# Substitutions in a minibinder against a DUF371 protein

The target is a DUF371 domain-containing protein from the TACK group.

Target sequence: MNFSFYAQGHPSVLSTHTTTLELTKEANLRKNGDCIVAVGSSAGLRDLSTLMKDALSSETCRARLTLKLDPHRFVIEGRGAHGLTFSHPTDIVIRKSGFVSDRTLMVYANRAAADLPRSLVELLQDPGRKVLVELTVET

Starting minibinder sequence: QRNYTSYEVERMVDSLQNFIDVSEKAGLLSARIAKSFRARVLEIARRYPDDANRFARELRALREEVERAVAAN

In silico complex, binder last:
């Protein structure tokens, strides 16, 4: 199952957080540039299909999030979890831990914001930078 | 301090998870010990809706345990 959407860069992106990576539909990231790597997301958790939400609600679900900053890409792999609500209005969070909140998309991720190469972080600091986001879910 | 929002709880949990992860990657915590600490953070967070004061006390105490384990290495 695949779901794709767009987000954009922001000059305050730091991408230094070692255990989470976040996207938001909001236009700004305030003081959360350590976790938030893209803003103005065209989709949030609520926009996932019922089928994809059901798949992600299982601990055995494998999930992949790919950030495409042409010609570069950054791939994150993680798992689904019981208790995912997909209810937060704006935020998407990928976690290395197993922590489930209303913002959580996937858990036990192999990468977080700090794992982005600094050259890609520089691209994400451009507010004109368009980021293609692809979510792939396998059961 | 007493009436944490769910966002504030997430940031407190993430902060401690970040400290554990960084300490493990630096070799200051073994993988086994780091896994044990992460499980305890999740257990404390799971009980938060029932008692915010207990959540804050337990999370702070666990942070101190992690700091001691890091310092002992």
């Amino acid at each position: 199952m695949n779901f794709s959407f767009y987000a954009q860069g922001h000059p305050s992106v730091l991408s230094t957080h070692t255990t989470t990576l976040e996207l938001t539909k909001e236009a700004n990231l305030r003081k959360n540039g350590d976790c938030i790597v893209a803003v103005g997301s065209s989709a949030g958790l609520r926009d996932l299909s019922t089928l994809m939400k059901d798949a992600l609600s299982s601990e055995t679900c494998r999930a992949r999030l790919t950030l495409k900053l042409d010609p570069h890409r950054f791939v994150i792999e993680g798992r689904g979890a019981h208790g995912l609500t997909f209810s937060h209005p704006t935020d998407i969070v990928i976690r290395k831990s197993g922590f489930v909140s209303d913002r959580t998309l996937m858990v036990y991720a192999n990468r977080a914001a700090a794992d982005l190469p600094r050259s890609l972080v520089e691209l994400l600091q451009d507010p004109g930078r368009k980021v293609l986001v692809e979510l792939t879910v396998e059961t | 301090q007493r009436n944490y929002t769910s966002y504030e709880v997430e940031r407190m949990v993430d902060s401690l998870q970040n400290f554990i992860d960084v300490s493990e990657k630096a070799g200051l915590l073994s993988a086994r010990i780091a896994k044990s600490f992460r499980a305890r953070v999740l257990e404390i967070a799971r009980r938060y809706p029932d008692d915010a004061n207990r959540f804050a006390r337990e999370l702070r105490a666990l942070r101190e345990e992690v700091e001691r384990a890091v310092a002992a290495n």

All structures here are computed, and the effects on binding are estimates that no experiment has tested.

Round 1. The E10A variant is predicted to leave the binder less able to bind the target. In the starting design, E10 on the binder's first helix forms salt bridges with target R95 and R103, hydrogen bonds to S101 and rests against F99. Alanine has neither the charge nor the reach for those polar contacts, which may be why the variant has no reliable bound model. The starting design remains the parent sequence, on which the next substitution is made.

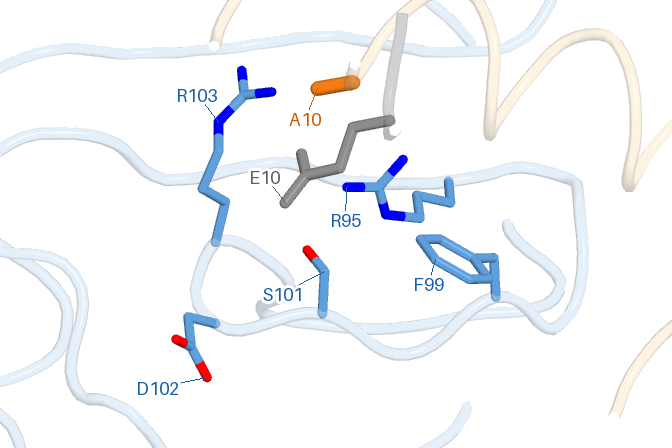
E10A beside target R95, F99, S101 and R103, with the old side chain in gray, the new one in orange and target residues in blue. Throughout, dashed lines are the polar contacts of just the one model drawn; the text follows the consensus of the predictions, so the two can differ.

Round 2. Think of D14N as a predicted downgrade to binding. Binder D14, one helical turn from E10, forms a salt bridge with target R95, while the variant cannot be placed on the target with confidence. Asparagine keeps roughly the shape of aspartate but is neutral, so the negative charge is probably what matters. D14 is retained.

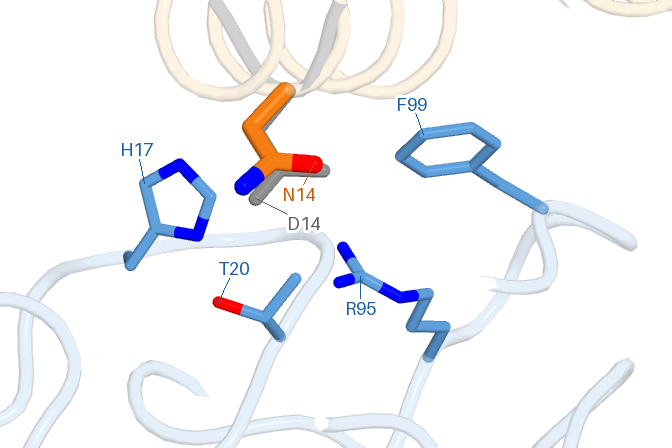
D14N overlaid on the parent's pose, near target H17, T20, R95 and F99.

Round 3. The D14G+Q17N+A45Y variant's computed affinity for the target decreases. In the parent sequence, binder D14 pairs with target R95, binder Q17 lies against target S97, and A45 on the binder's second helix touches target F99. The variant's binding position is uncertain. Glycine removes a charge and tends to loosen helices, asparagine shortens the reach and tyrosine adds bulk, so any of them could contribute. None is kept.

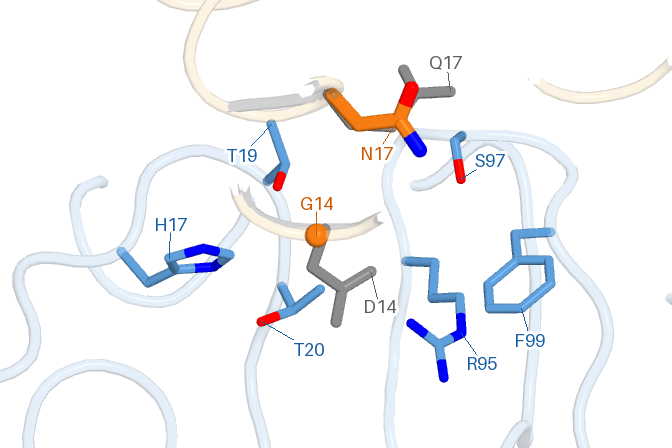
D14G and Q17N overlaid on the parent's pose, near target H17, R95, S97 and F99.

Round 4. After Q17R+N18S, the binder is expected to lose affinity relative to the parent sequence. On the first helix, Q17 had touched target S97 and N18 had hydrogen bonded to target T18; now no dependable complex emerges. Serine may be too short for that bond, and arginine may be unwelcome near target R95 and K96, but their effects cannot be separated. The parent sequence stands.

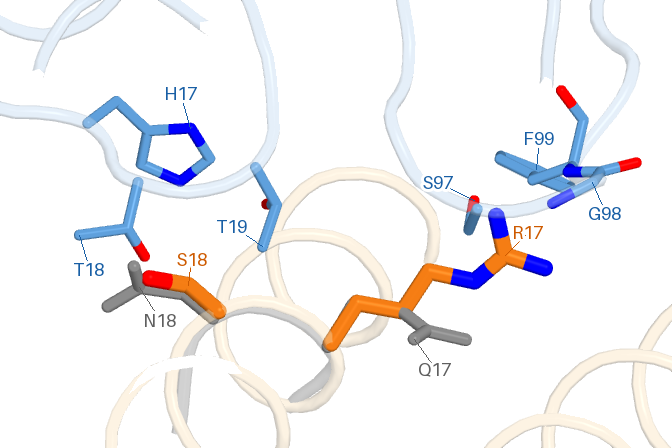
Q17R+N18S overlaid on the parent's pose, near target H17, T18, T19 and S97.

Round 5. Introducing Q17E+N18D+D50N greatly increases the binder's predicted affinity. Binder E17 hydrogen bonds to target S97, which glutamine only touched, and leans on T19. Binder D18 keeps a hydrogen bond to target T18, adds one to its backbone and contacts H17. Nearby, binder D14 gains a salt bridge with target R103 and a backbone hydrogen bond with H17, while binder D21 bonds to target T18. Binder position 50, in a loop, makes no lasting contact before or after. The new acids are the likelier cause, though no substitution is isolated, and all three enter the parent sequence.

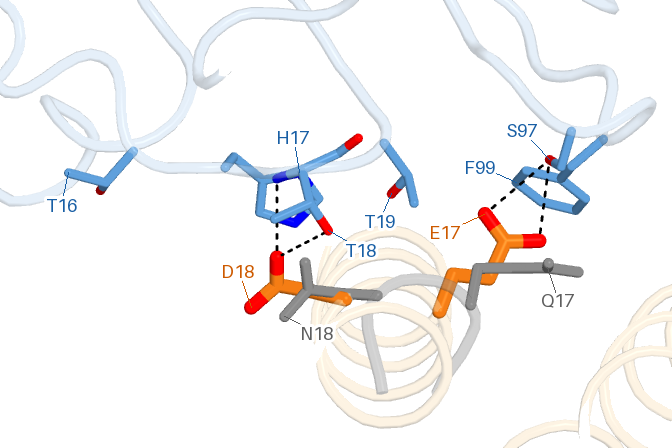
Q17E and N18D beside target H17, T18, T19 and S97.

Round 6. The A61Q variant is predicted to leave the binder about as able to bind the target as before. Position 61 is on the binder's third helix, where neither alanine nor glutamine engages the target consistently, so the longer side chain presumably has little to offer. It is not carried forward.

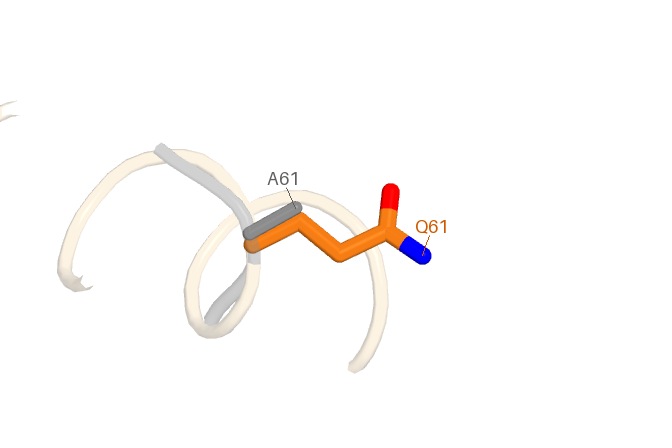
A61Q, with no target residue near enough to be drawn.

Round 7. Think of I33T as a roughly neutral substitution for modeled binding. It makes a site on the binder's second helix smaller and more polar, but neither residue has a persistent target partner, which probably explains the indifference. The parent sequence keeps I33.

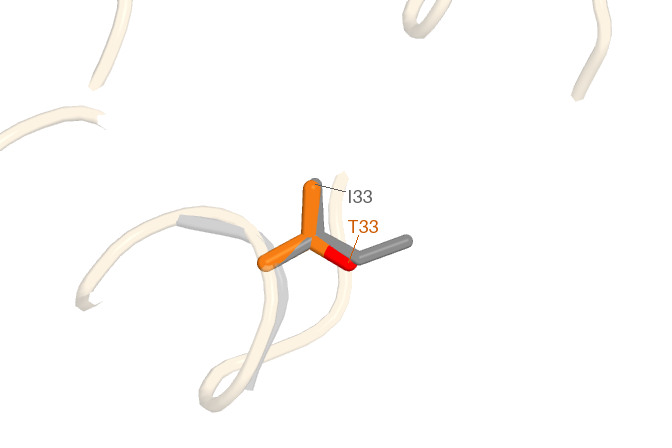
I33T, with no target residue within drawing distance.

Round 8. The E10S+R11S+A45M variant's predicted affinity falls sharply. In the parent sequence, binder E10 pairs with target R95 and R103, while binder R11 forms a salt bridge with target E22 and a hydrogen bond to N32. Serines cannot replace those charges, and methionine may crowd the spot where binder A45 meets target F99. No trustworthy bound structure is available to apportion the loss, and the variant is dropped.

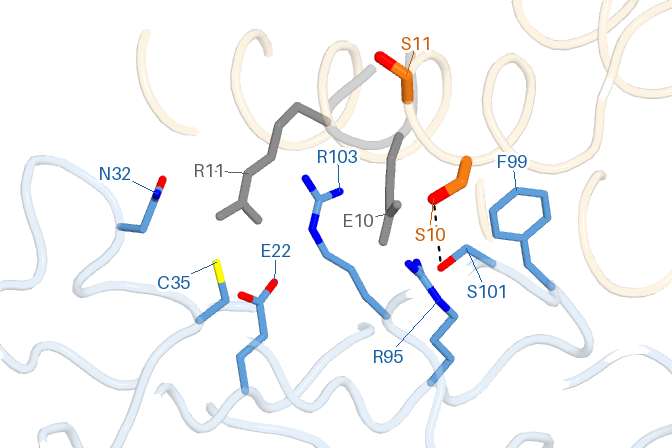
E10S and R11S beside target E22, N32, R95, S101 and R103.

Round 9. After E10M+L42A, the binder shows a large computed loss in affinity, and its placement becomes unclear. Methionine is long enough to stand in for binder E10 but cannot form salt bridges with target R95 and R103. On the second helix, alanine trims away most of L42, which had covered target G98 and F99. Either loss could be responsible, and neither substitution is kept.

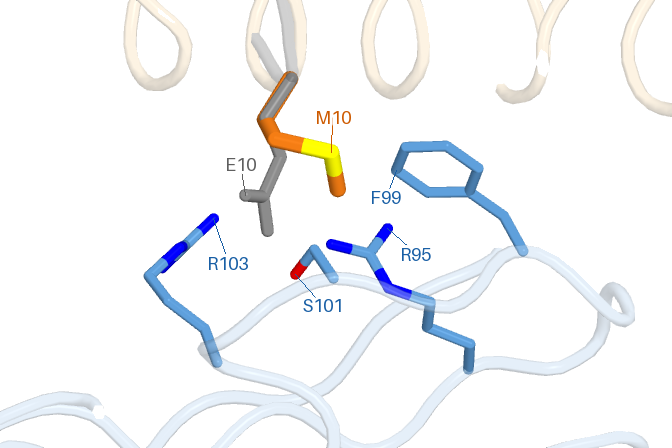
E10M overlaid on the parent's pose, near target R95, F99, S101 and R103.

Round 10. Introducing D18E increases the binder's modeled affinity. Glutamate preserves the contact with target H17 and the hydrogen bond to the T18 backbone, and trades aspartate's other bond to T18 for packing against that residue. Binder E17 and D21 stop packing against target T19 and T18, respectively. The extra methylene may fit this loop well enough to outweigh those losses. E18 joins the parent sequence.

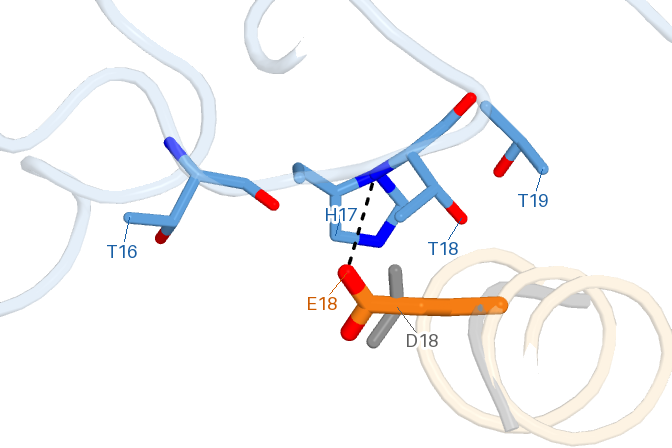
D18E beside target T16, H17, T18 and T19.

Round 11. The E10Q+E17R+E18L variant is expected to leave the binder far less able to bind the target. Glutamine neutralizes the partner of target R95 and R103, arginine reverses the charge of the residue bonded to target S97, and leucine's side chain cannot hydrogen bond to the target's T18 backbone. The modeled binder finds no convincing position. Stripping so much negative charge from the first helix is a plausible cause, though no single substitution can be blamed. The parent sequence is unchanged.

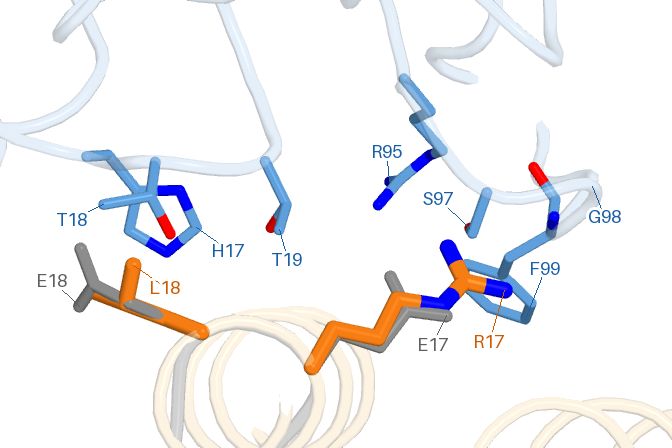
E17R and E18L overlaid on the parent's pose, near target H17, T18, R95 and S97.

Round 12. Think of E10W+E18L as a major downgrade to predicted binding. Tryptophan puts a bulky, neutral ring where binder E10 met target R95, S101 and R103, and leucine again replaces the acid beside target H17 and T18. With no reliable complex to inspect, this round alone cannot say which matters more. The pair is set aside.

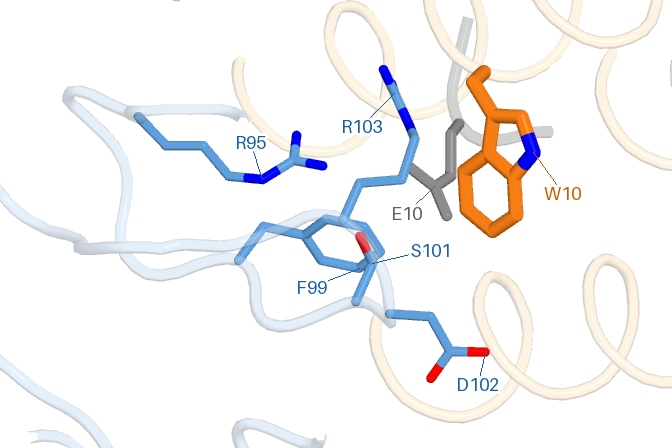
E10W beside target R95, F99, S101 and R103.

Round 13. The E10D+E18L variant's predicted affinity increases, and it becomes the parent sequence. Binder D10 gives up contact with target F99 but keeps the salt bridges to R95 and R103 and the hydrogen bond to S101. Binder L18 lies against target H17 and T18 without glutamate's backbone bond. Binder Y7 and R11 lose their hydrogen bonds to target N32; R11 instead rests on it, leaves target D34 and approaches the like-charged R103. These contacts do not readily explain the gain, and neither substitution can claim it alone. However, this variant differs from that of round 12 only at position 10, so that loss points to tryptophan in place of an acid.

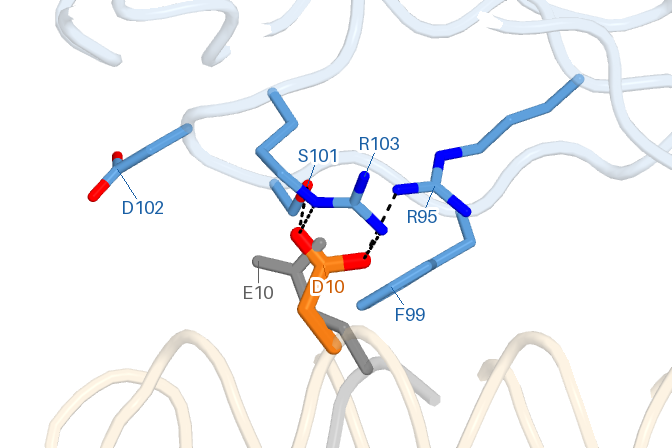
E10D beside target R95, F99, S101 and R103.

Round 14. After L18F+L42M, the binder is expected to have lower affinity than the parent sequence. Binder F18 still touches target H17 and T18, and binder M42 still covers target G98 and F99, although binder R11 no longer rests on target N32. Such similar contacts leave the loss largely unexplained. Leucine may simply fit better at one or both sites, and both leucines stay.

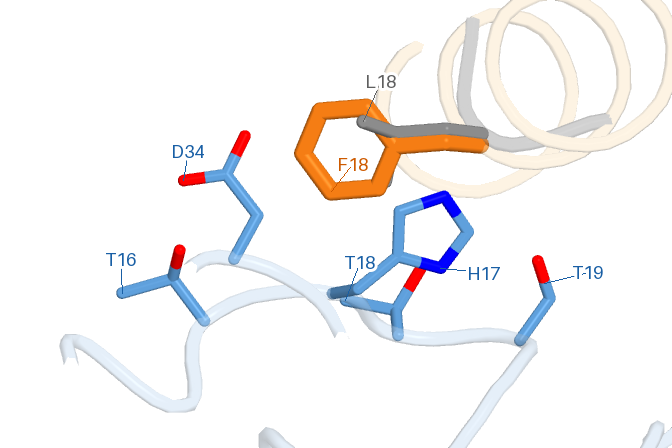
L18F beside target H17, T18, T19 and D34.

Round 15. Introducing D21S greatly decreases the binder's computed affinity. D21, further along the first helix, hydrogen bonds to target T18 and touches T19, whereas the variant has no well-defined bound position. Serine can form hydrogen bonds too, so the result suggests that aspartate's reach or charge is needed. D21 is retained.

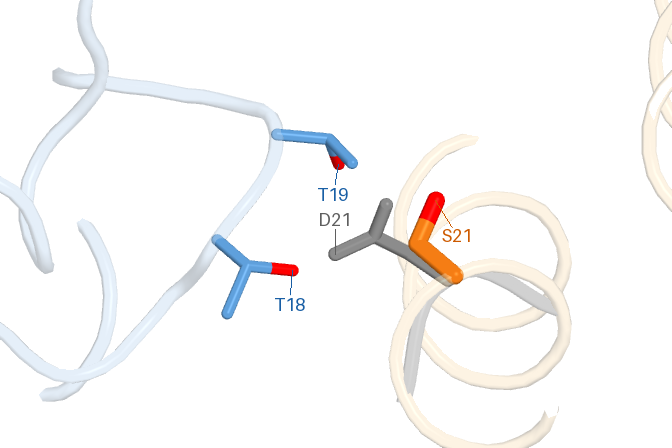
D21S overlaid on the parent's pose, near target T18 and T19.

Round 16. The S6A+E43R variant is predicted to bind about as well as the parent sequence. Binder positions 6 and 43, on the first and second helices, have no sustained contact with the target before or after. Even a charge reversal next to binder L42 seems tolerable when the side chain stays out of the interface. Neither substitution is adopted.

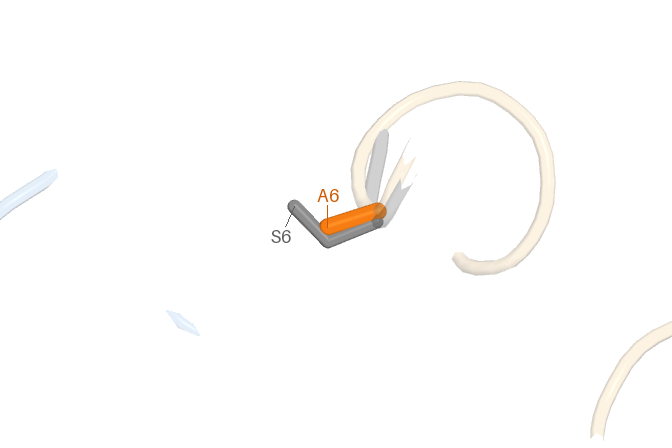
S6A, with no target residue close enough to appear.

Round 17. Think of L18I as a steep downgrade to modeled binding. Binder L18 sits against target H17 and T18, but with its isomer the binder cannot be positioned reliably. Isoleucine branches closer to the backbone, which may spoil the fit against this loop or suit the helix less well. Hydrophobicity alone appears insufficient, and L18 stays.

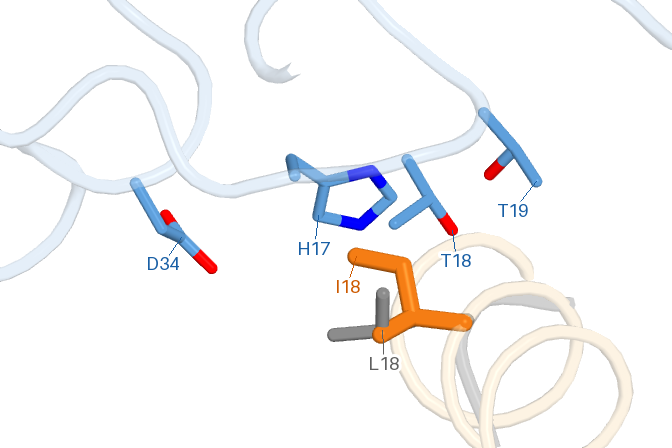
L18I overlaid on the parent's pose, near target H17, T18, T19 and D34.

Round 18. The D14S variant's predicted affinity drops markedly, leaving its binding mode unresolved. Binder D14 forms salt bridges with target R95 and R103 and a backbone hydrogen bond with H17, while lying near the like-charged target E22. Serine would relieve that repulsion, but as in round 2, pairing with arginine appears to be worth more. The substitution is rejected.

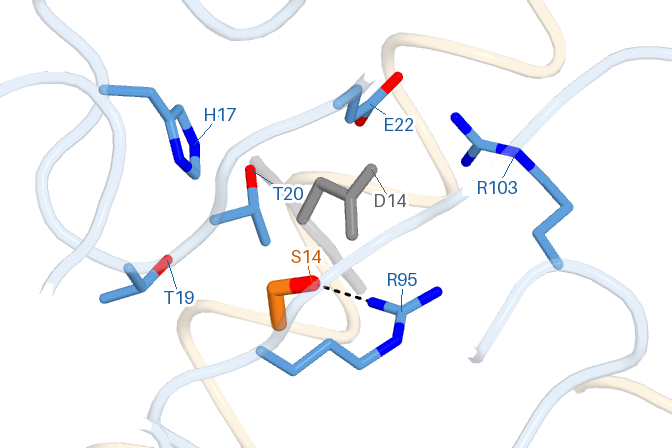
D14S beside target H17, E22, R95 and R103.

The best design overall comes from round 13. It carries E10D+Q17E+N18L+D50N relative to the start, has a confidently modeled interface and is predicted to bind far better.

Final sequence: QRNYTSYEVDRMVDSLELFIDVSEKAGLLSARIAKSFRARVLEIARRYPNDANRFARELRALREEVERAVAAN

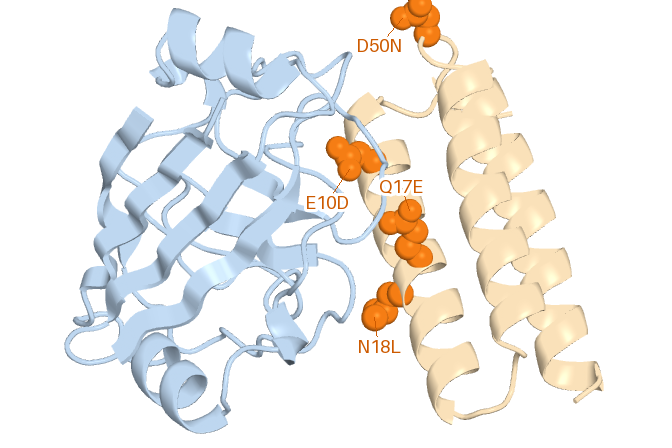
The final complex, with the target in pale blue, the binder in pale orange and side chains that differ from the start as orange spheres.

Against this target, the predictions favor a helix with an acidic face. Binder positions 10 and 14 carry the interaction with target R95 and R103, and every variant that removes either acid fares worse. Aspartate or glutamate serves at position 10, and the best design has aspartate at both sites. Further along, the favored binder has glutamate at 17 to bond with target S97, although that residue is never tested alone, and aspartate at 21 to bond with target T18. Binder position 18 appears to need a good fit against target H17 and T18 more than a charge, since both glutamate and leucine are accommodated.

Binder V13, L42, A45 and F55 supply a nonpolar surface around target F99. Keeping it is the cautious choice, as changes at 42 and 45 lose predicted affinity, though only in combination with other substitutions. Changes away from the interface, at binder positions 6, 33, 43 and 61, make little difference. The predictions argue against uncharged residues at binder positions 10 and 14, isoleucine at 18 and serine at 21, and less certainly against arginine at 17 and phenylalanine at 18.